# Substitutions in a minibinder designed against MsrA

The starting design was a 63-residue minibinder directed at peptide methionine sulfoxide reductase MsrA from a Chloroflexota bacterium. Every structure and outcome described here was computed, and no binding was measured.

Target sequence: MIKTTLFAGGCFWGMEASFQQVPGVVATQVGYAGGITENPTYREVCCGETGHAETVQVTYDTDQISYQELLKAFFTSHDPTTADPNGCDFGSQYRSIVFYNDDEERKIARRMISRLTRTQEIGCIICTELTPTAVFYPAEDYHQQYYQRHGLLSDSD

Starting design: PLVVRVEPVPPRRPGARRRLHVEADFELRDGRLVLAAMLVPADVRNPERYFVRQARRVLRRMQ

This is the structural model for those sequences.
């Protein structure tokens, strides 16, 4: 079965590149979600008044990869902790968000955050928004598959 | 009202310092909900209060 979900976690170029290399991910698209404006442009999001985060829409085959495995890839693609200087991110456009589609996905995400916390140093804080899915606004064409189009992915990996 | 959840974590090895997993959902000024989580030493006098103070310092930087 093919399902779609949204993740935000830092610059969407790098996050998309990470998902493109995950077996069972069949498509990706970068864009904006989680804010209050409609049809934002990249410039508007960067100005910080839209409330949108840089977001990747991930389409995956549930026969090849579970939601739990997809979340592991998400949390590997960025660091949502205070151990990384950029982890709890200074700008709202780069913030860590899991957009869940139902209560089962919400519960799986909470369990994954709990597991991640148990591997951290004492006092290290994980801050991830866990919110219902939102309207996804695709970014401008030149943002799509940016690393791939600029030869920044390893084809042998 | 803020609901803080606390769970003991098994020590990594015998004699290791005991730890608590502490988490809560925080509402930011704009209504966003952020799940914050942290390990706290089990011998901290008030682990919930310690956690809330630390989490709010971090979340203030996000707003």

The binder's third strand lay along an edge strand of the target, with backbone hydrogen bonds from binder L35, A37 and L39 to target T128, I126 and G123. These binder residues also packed against the neighboring target helix, which carries R110, I113, T117 and R118. Binder E23 and D25 formed salt bridges with target R110, and binder E7 with target R118. The binder's helix reached target C88 and C127.

All substitutions were in the binder. Each step was compared with the parent sequence, meaning the best design up to that point.

Step 1. R19K + V58Y was predicted to destabilize the complex severely. Binder R19 had packed on target I122, and V58, in the binder's helix, on target T82 and C88. The variant could not be placed reliably. Tyrosine may have been too bulky for the valine site, but neither substitution was tested alone, and the parent sequence was kept.

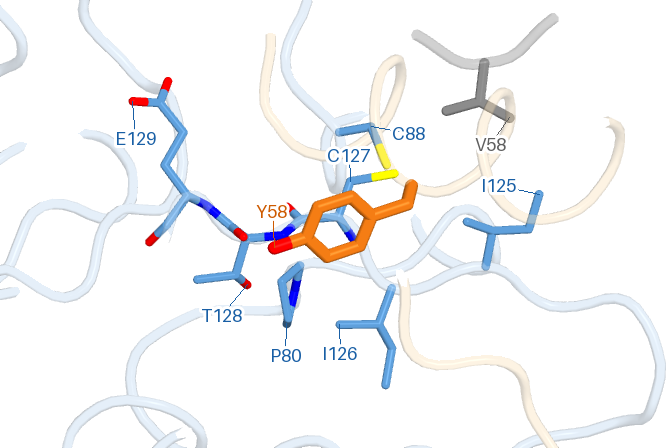
V58Y laid onto the earlier pose near target C88 and I125 to E129, with the old side chain gray, the new one orange and target residues blue. The close-ups each come from a single predicted structure, whose polar contacts are dashed; the text counts only contacts that most of the models share.

Step 2. V9I + R61K left predicted binding about the same and was not retained. Isoleucine at loop position 9 packed on target R118 as valine had. In the binder's helix, R61 had grazed target P85 and F90, whereas lysine hydrogen-bonded to the P85 backbone, without evident benefit.

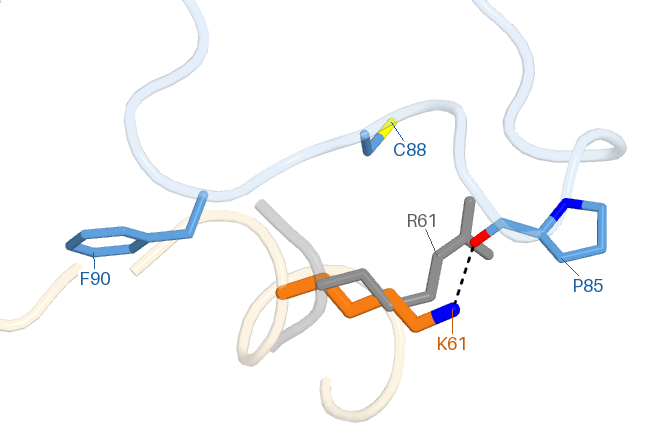
R61K with target P85, C88 and F90.

Step 3. With R32K + L39F, the modelled interface deteriorated sharply, and the pair was discarded. Both positions lay on the third strand: R32 had formed a salt bridge with target E129, and L39 had packed on target T117, R118 and I122. No dependable pose remained. Lysine's shorter reach or the size of the aromatic ring could have been responsible.

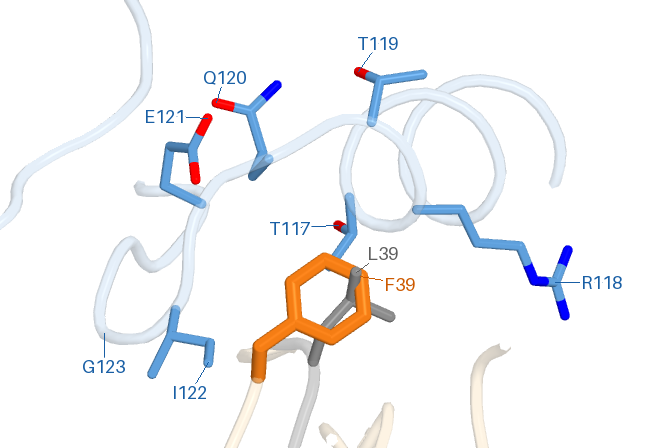
L39F with target T117 to G123.

Step 4. D25Y + A36Q was predicted to bind worse and was rejected. On the second strand, tyrosine removed the charge that had paired with target R110. Glutamine replaced a small third-strand residue that lightly touched target I125 to C127. The pose was too uncertain to assign new contacts.

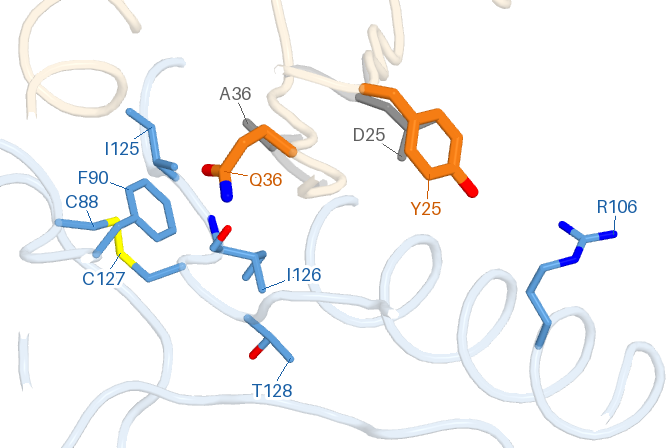
D25Y + A36Q with target residues including R106 and I125 to T128.

Step 5. A37S + M62L was predicted to stabilize the complex and became the parent sequence. Serine kept alanine's packing on target T117 and its backbone bond to target I126, and added a hydrogen bond to T117. A small hydroxyl side chain plausibly suited this threonine neighbor. Position 62, in the helix, made only marginal contacts before and after. Binder H21 also gained a hydrogen bond to target R118, and binder V58 packed on target C127, so the serine bond was only one possible cause.

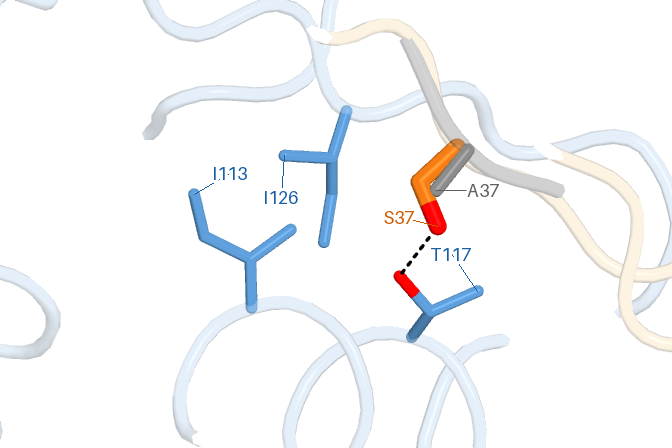
A37S with target I113, T117 and I126.

Step 6. M38I alone was predicted to bind worse, and methionine stayed. Both side chains packed from the third strand onto target G123 and I125. However, binder H21 lost its bond to target R118, and binder L39 its packing on target T117. The branched residue may have shifted its neighbors in this particular sequence.

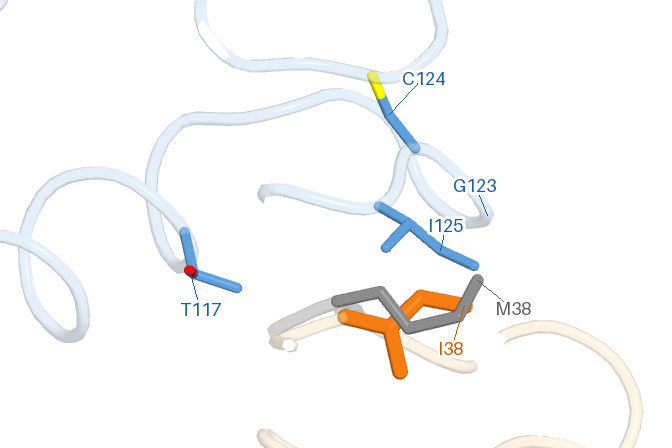
M38I with target T117, G123, C124 and I125.

Step 7. E7G + L39Q was predicted to destabilize the complex greatly and was dropped. Glycine removed the first strand's salt bridge to target R118, and could also have loosened that strand. Glutamine put a polar group where leucine had packed on target T117, R118 and I122. No reliable pose was found, and the two effects could not be separated.

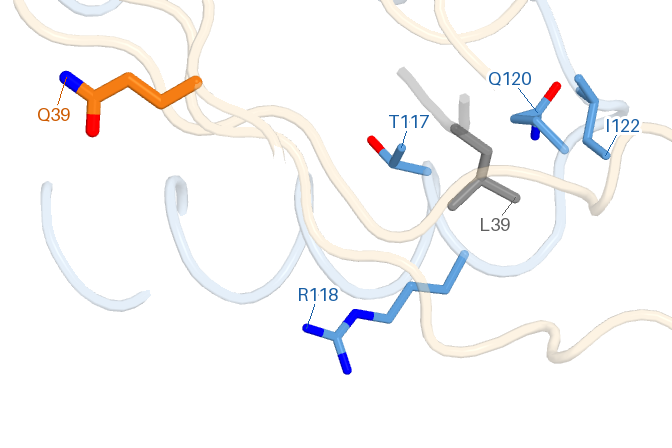
L39Q laid onto the earlier pose beside target T117, R118, Q120 and I122.

Step 8. E23Y + L59E gave a far poorer modelled interface and was not kept. In the parent sequence, E23 on the second strand only brushed target R110, and L59 in the helix only brushed target C127. These faint contacts did not explain the loss of a well-defined pose. A charge in place of leucine may have disturbed the binder's own packing.

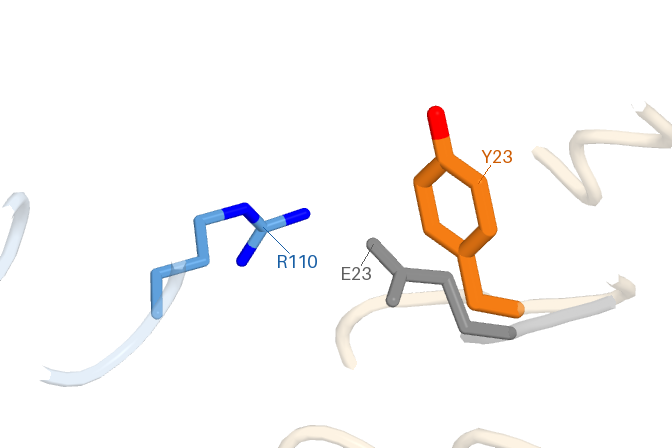
E23Y with target R110.

Step 9. R17P + D25Y was predicted to bind worse, leaving the parent sequence in place. Proline gave up the light touch of loop residue R17 on target I122. Tyrosine packed on target R110 and L130 but could not form aspartate's salt bridge, and binder V58 lost its packing on target C127. Together with step 4, this suggested that aromatic packing was a poor exchange for the charge pair.

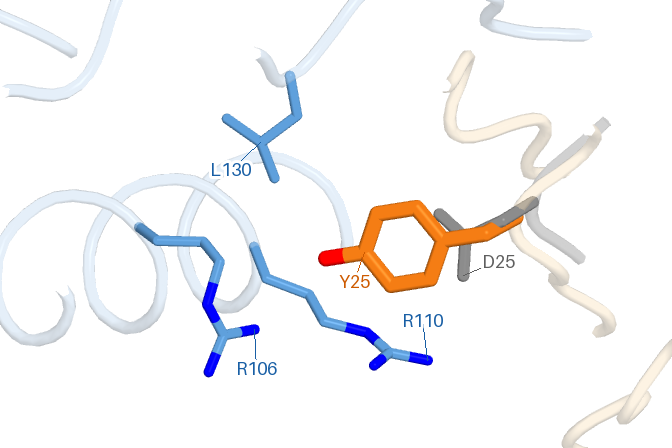
D25Y with target R106, R110 and L130.

Step 10. L35F improved the modelled interface and was carried forward. Like leucine, phenylalanine packed on target R110, I113 and L130 and kept the backbone bond to target T128. Binder E23 gained a hydrogen bond to target S114. The gain belonged to this single substitution, probably because the ring better filled the hydrophobic patch between the target's helix and strand.

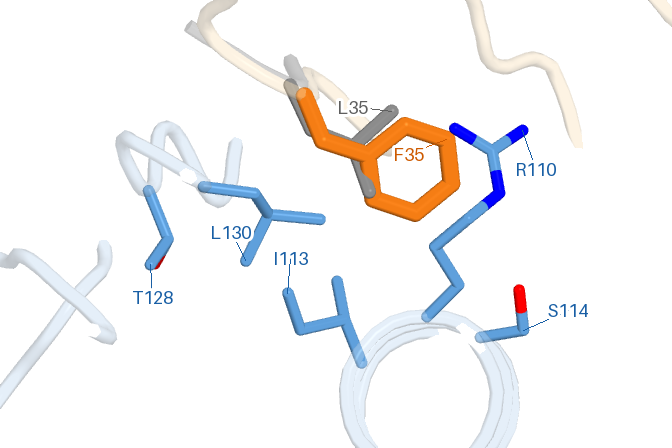
L35F with target R110, I113, S114, T128 and L130.

Step 11. H21L + L62M was predicted to bind better and was adopted. On the second strand, histidine had packed on target S114 and T117 and hydrogen-bonded to target R118, whereas leucine packed only on T117. The restored methionine contacted target F90 and G91, where leucine had rested on target R95. Binder R5 also no longer lay near the like-charged target R110. Nonpolar packing or reduced repulsion may have outweighed the lost hydrogen bond.

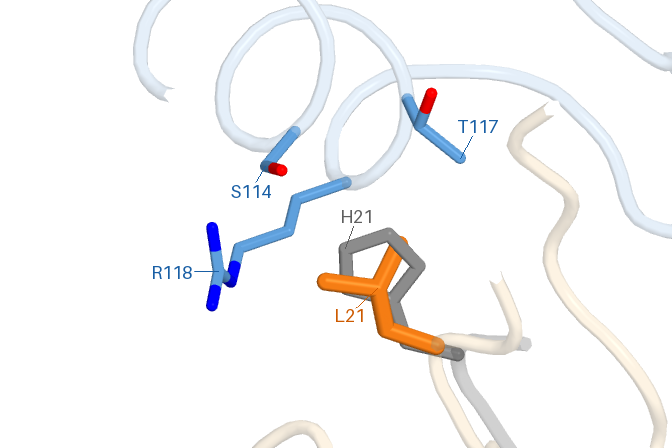
H21L with target S114, T117 and R118.

Step 12. Under D25M + A36E, the modelled interface deteriorated greatly, and neither substitution was retained. Methionine lost the salt bridge to target R110 and found no stable replacement. Glutamate, like alanine, made only slight contacts, placing a charge near the nonpolar target F90, I125 and I126. Some packing appeared elsewhere, but binder L33 lost a backbone bond to target L130, and binder R32 and V34 lost packing on target E129 and C127. That end of the strand pairing seemed to have loosened.

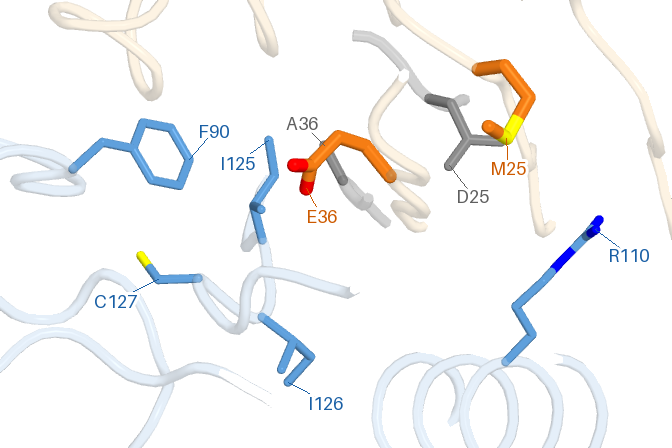
D25M + A36E with target F90, R110 and I125 to C127.

Step 13. V34N + F35M was predicted to bind far worse and was set aside. Asparagine hydrogen-bonded to the backbone of target L130 but lost valine's packing on target C127. Methionine kept contact with target R110 and I113 but lost phenylalanine's packing on L130 and its backbone bond to target T128. The bond from binder L33 to target L130 also disappeared. The new polar contact apparently could not offset the disrupted strand pairing.

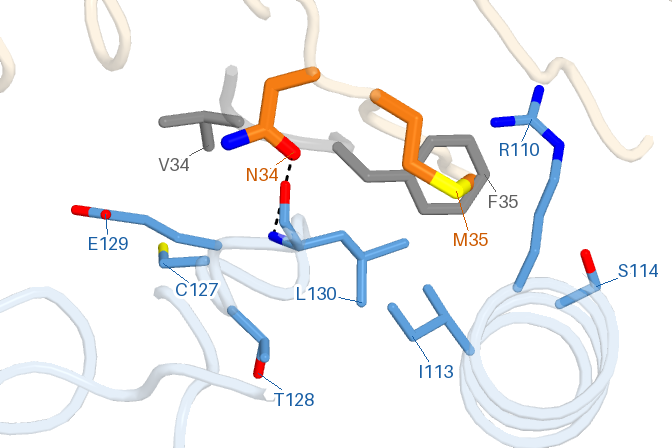
V34N + F35M with target R110, I113, S114 and C127 to L130.

Step 14. D30R + V44E was predicted to stabilize the complex and gave the new parent sequence. Both positions lay in loops, and neither had made a persistent target contact. Arginine now packed on target I36, probably through its long aliphatic portion, while glutamate remained without a partner. The added contact was a plausible cause, though it was not isolated.

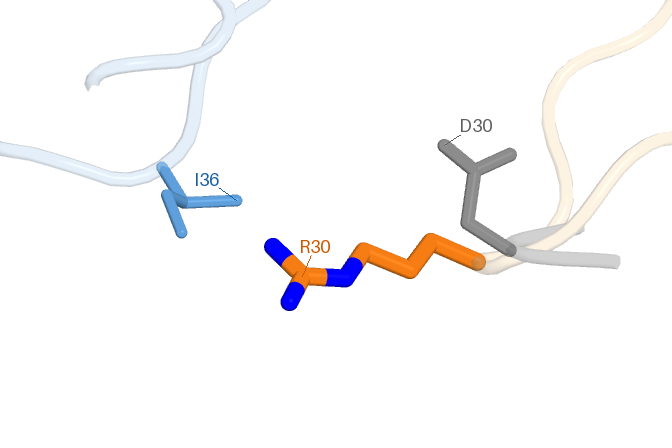
D30R with target I36.

Step 15. R17Y + L39G made little difference to predicted binding and was not adopted. Tyrosine packed on target I122 as arginine had. Glycine lost all of leucine's side-chain packing but kept the backbone bond to target G123. Binder R19 gained hydrogen bonds to the backbone of target R118 and Q120, and binder V9 packed on R118, which may have compensated. Leucine was thus dispensable in this combination.

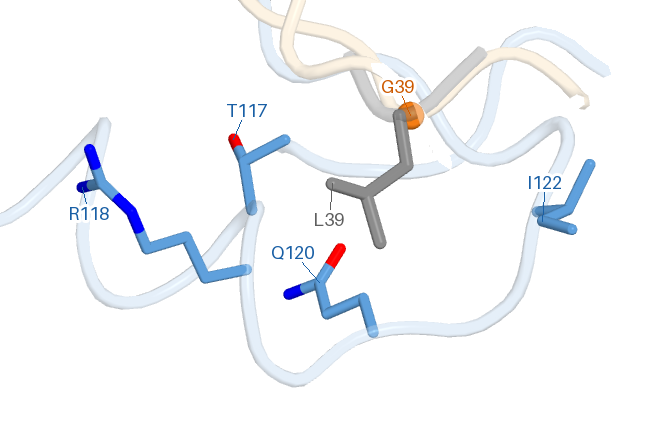
L39G with target T117, R118, Q120 and I122.

Step 16. With L39I + R57Q, the modelled interface neither improved nor deteriorated appreciably, so the parent sequence stood. Isoleucine reproduced leucine's contacts, as might be expected of a similar nonpolar residue. In the helix, glutamine gave up arginine's packing on target P85, while binder F51 gained packing on target I125.

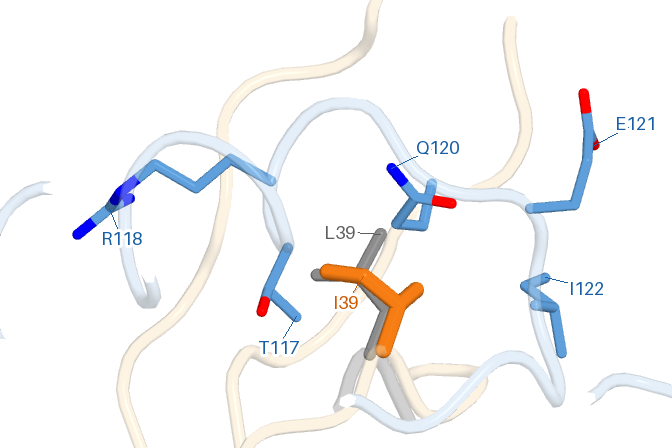
L39I with target T117, R118 and Q120 to I122.

Step 17. R30S + L33W was predicted to bind about equally well and was not carried forward. Serine lost the contact with target I36. Tryptophan kept leucine's backbone bond to target L130 and added no packing. Either the I36 contact mattered little or tryptophan compensated in a way the contacts did not show.

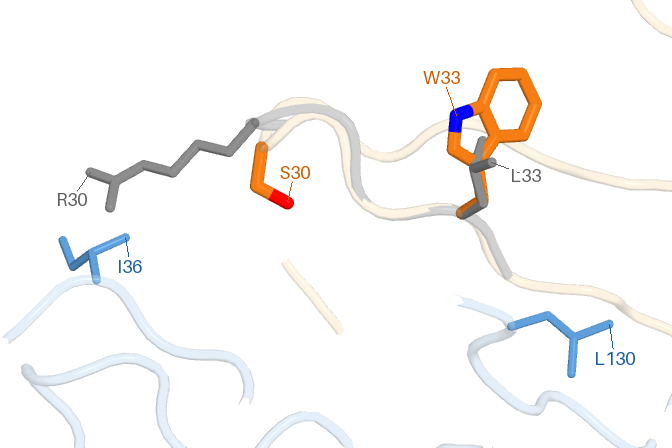
R30S + L33W with target I36 and L130.

Step 18. V6I + M38I improved the modelled interface and was retained. Position 6, on the first strand, had no lasting target contact with either residue, and I38 packed on target G123 and I125 as methionine had. Binder V9, V34 and F51 gained packing on target R118, T128 and I125, respectively, while binder M62 left target F90 and G91. Because M38I had been unfavorable in step 6, its effect may have depended on V6I or on the intervening substitutions.

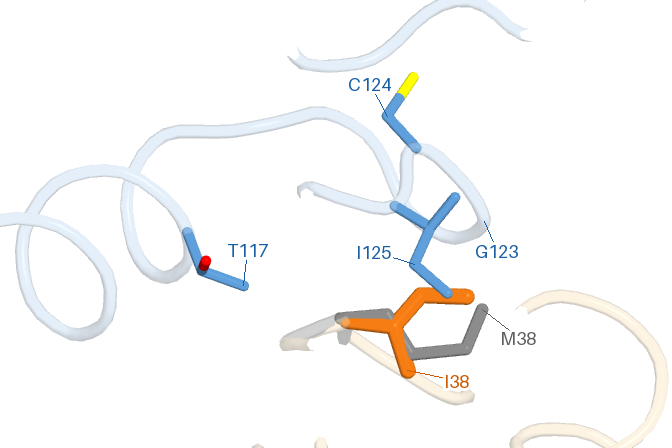
M38I with target T117, G123, C124 and I125.

The design from step 18 was the best overall. It carried V6I + H21L + D30R + L35F + A37S + M38I + V44E, had a confidently modelled interface, and was predicted to bind far better than the starting design.

Final design: PLVVRIEPVPPRRPGARRRLLVEADFELRRGRLVFASILVPADERNPERYFVRQARRVLRRMQ

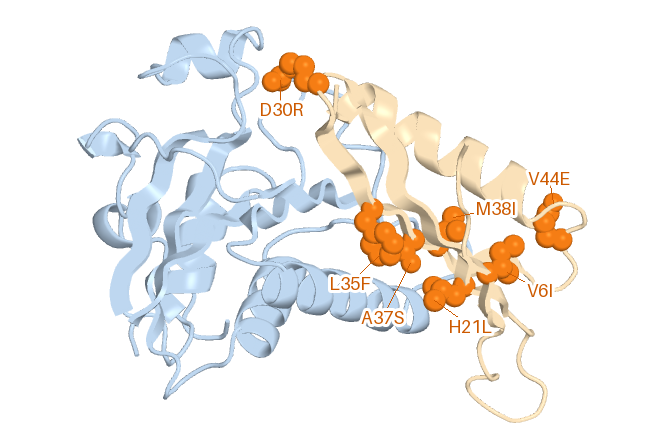
The final complex, with the target pale blue, the binder pale orange and side chains that differ from the start shown as orange spheres.

For this target, the predictions favored a binder strand paired through the backbone at positions 33, 35, 37 and 39 with target L130, T128, I126 and G123. The clearest side-chain preference was phenylalanine at binder position 35, against target R110, I113 and L130. Evidence from paired substitutions also favored valine at 34 over target C127, and serine at 37 and leucine at 21 beside target T117. Position 38 held a nonpolar residue against target I125, with the better choice depending on context. Position 39 tolerated leucine, isoleucine or even glycine.

Around this core, the predictions favored keeping the salt bridges from binder D25 to target R110, binder E7 to target R118 and binder R32 to target E129. Every variant lacking D25 fared worse, although each carried a second substitution. With the same caveat, the predictions argued against larger polar residues at 36, asparagine at 34, phenylalanine or glutamine at 39, tyrosine at 23 or 58, and glutamate at 59. New side-chain contacts did not rescue variants that lost backbone pairing with the target's edge strand.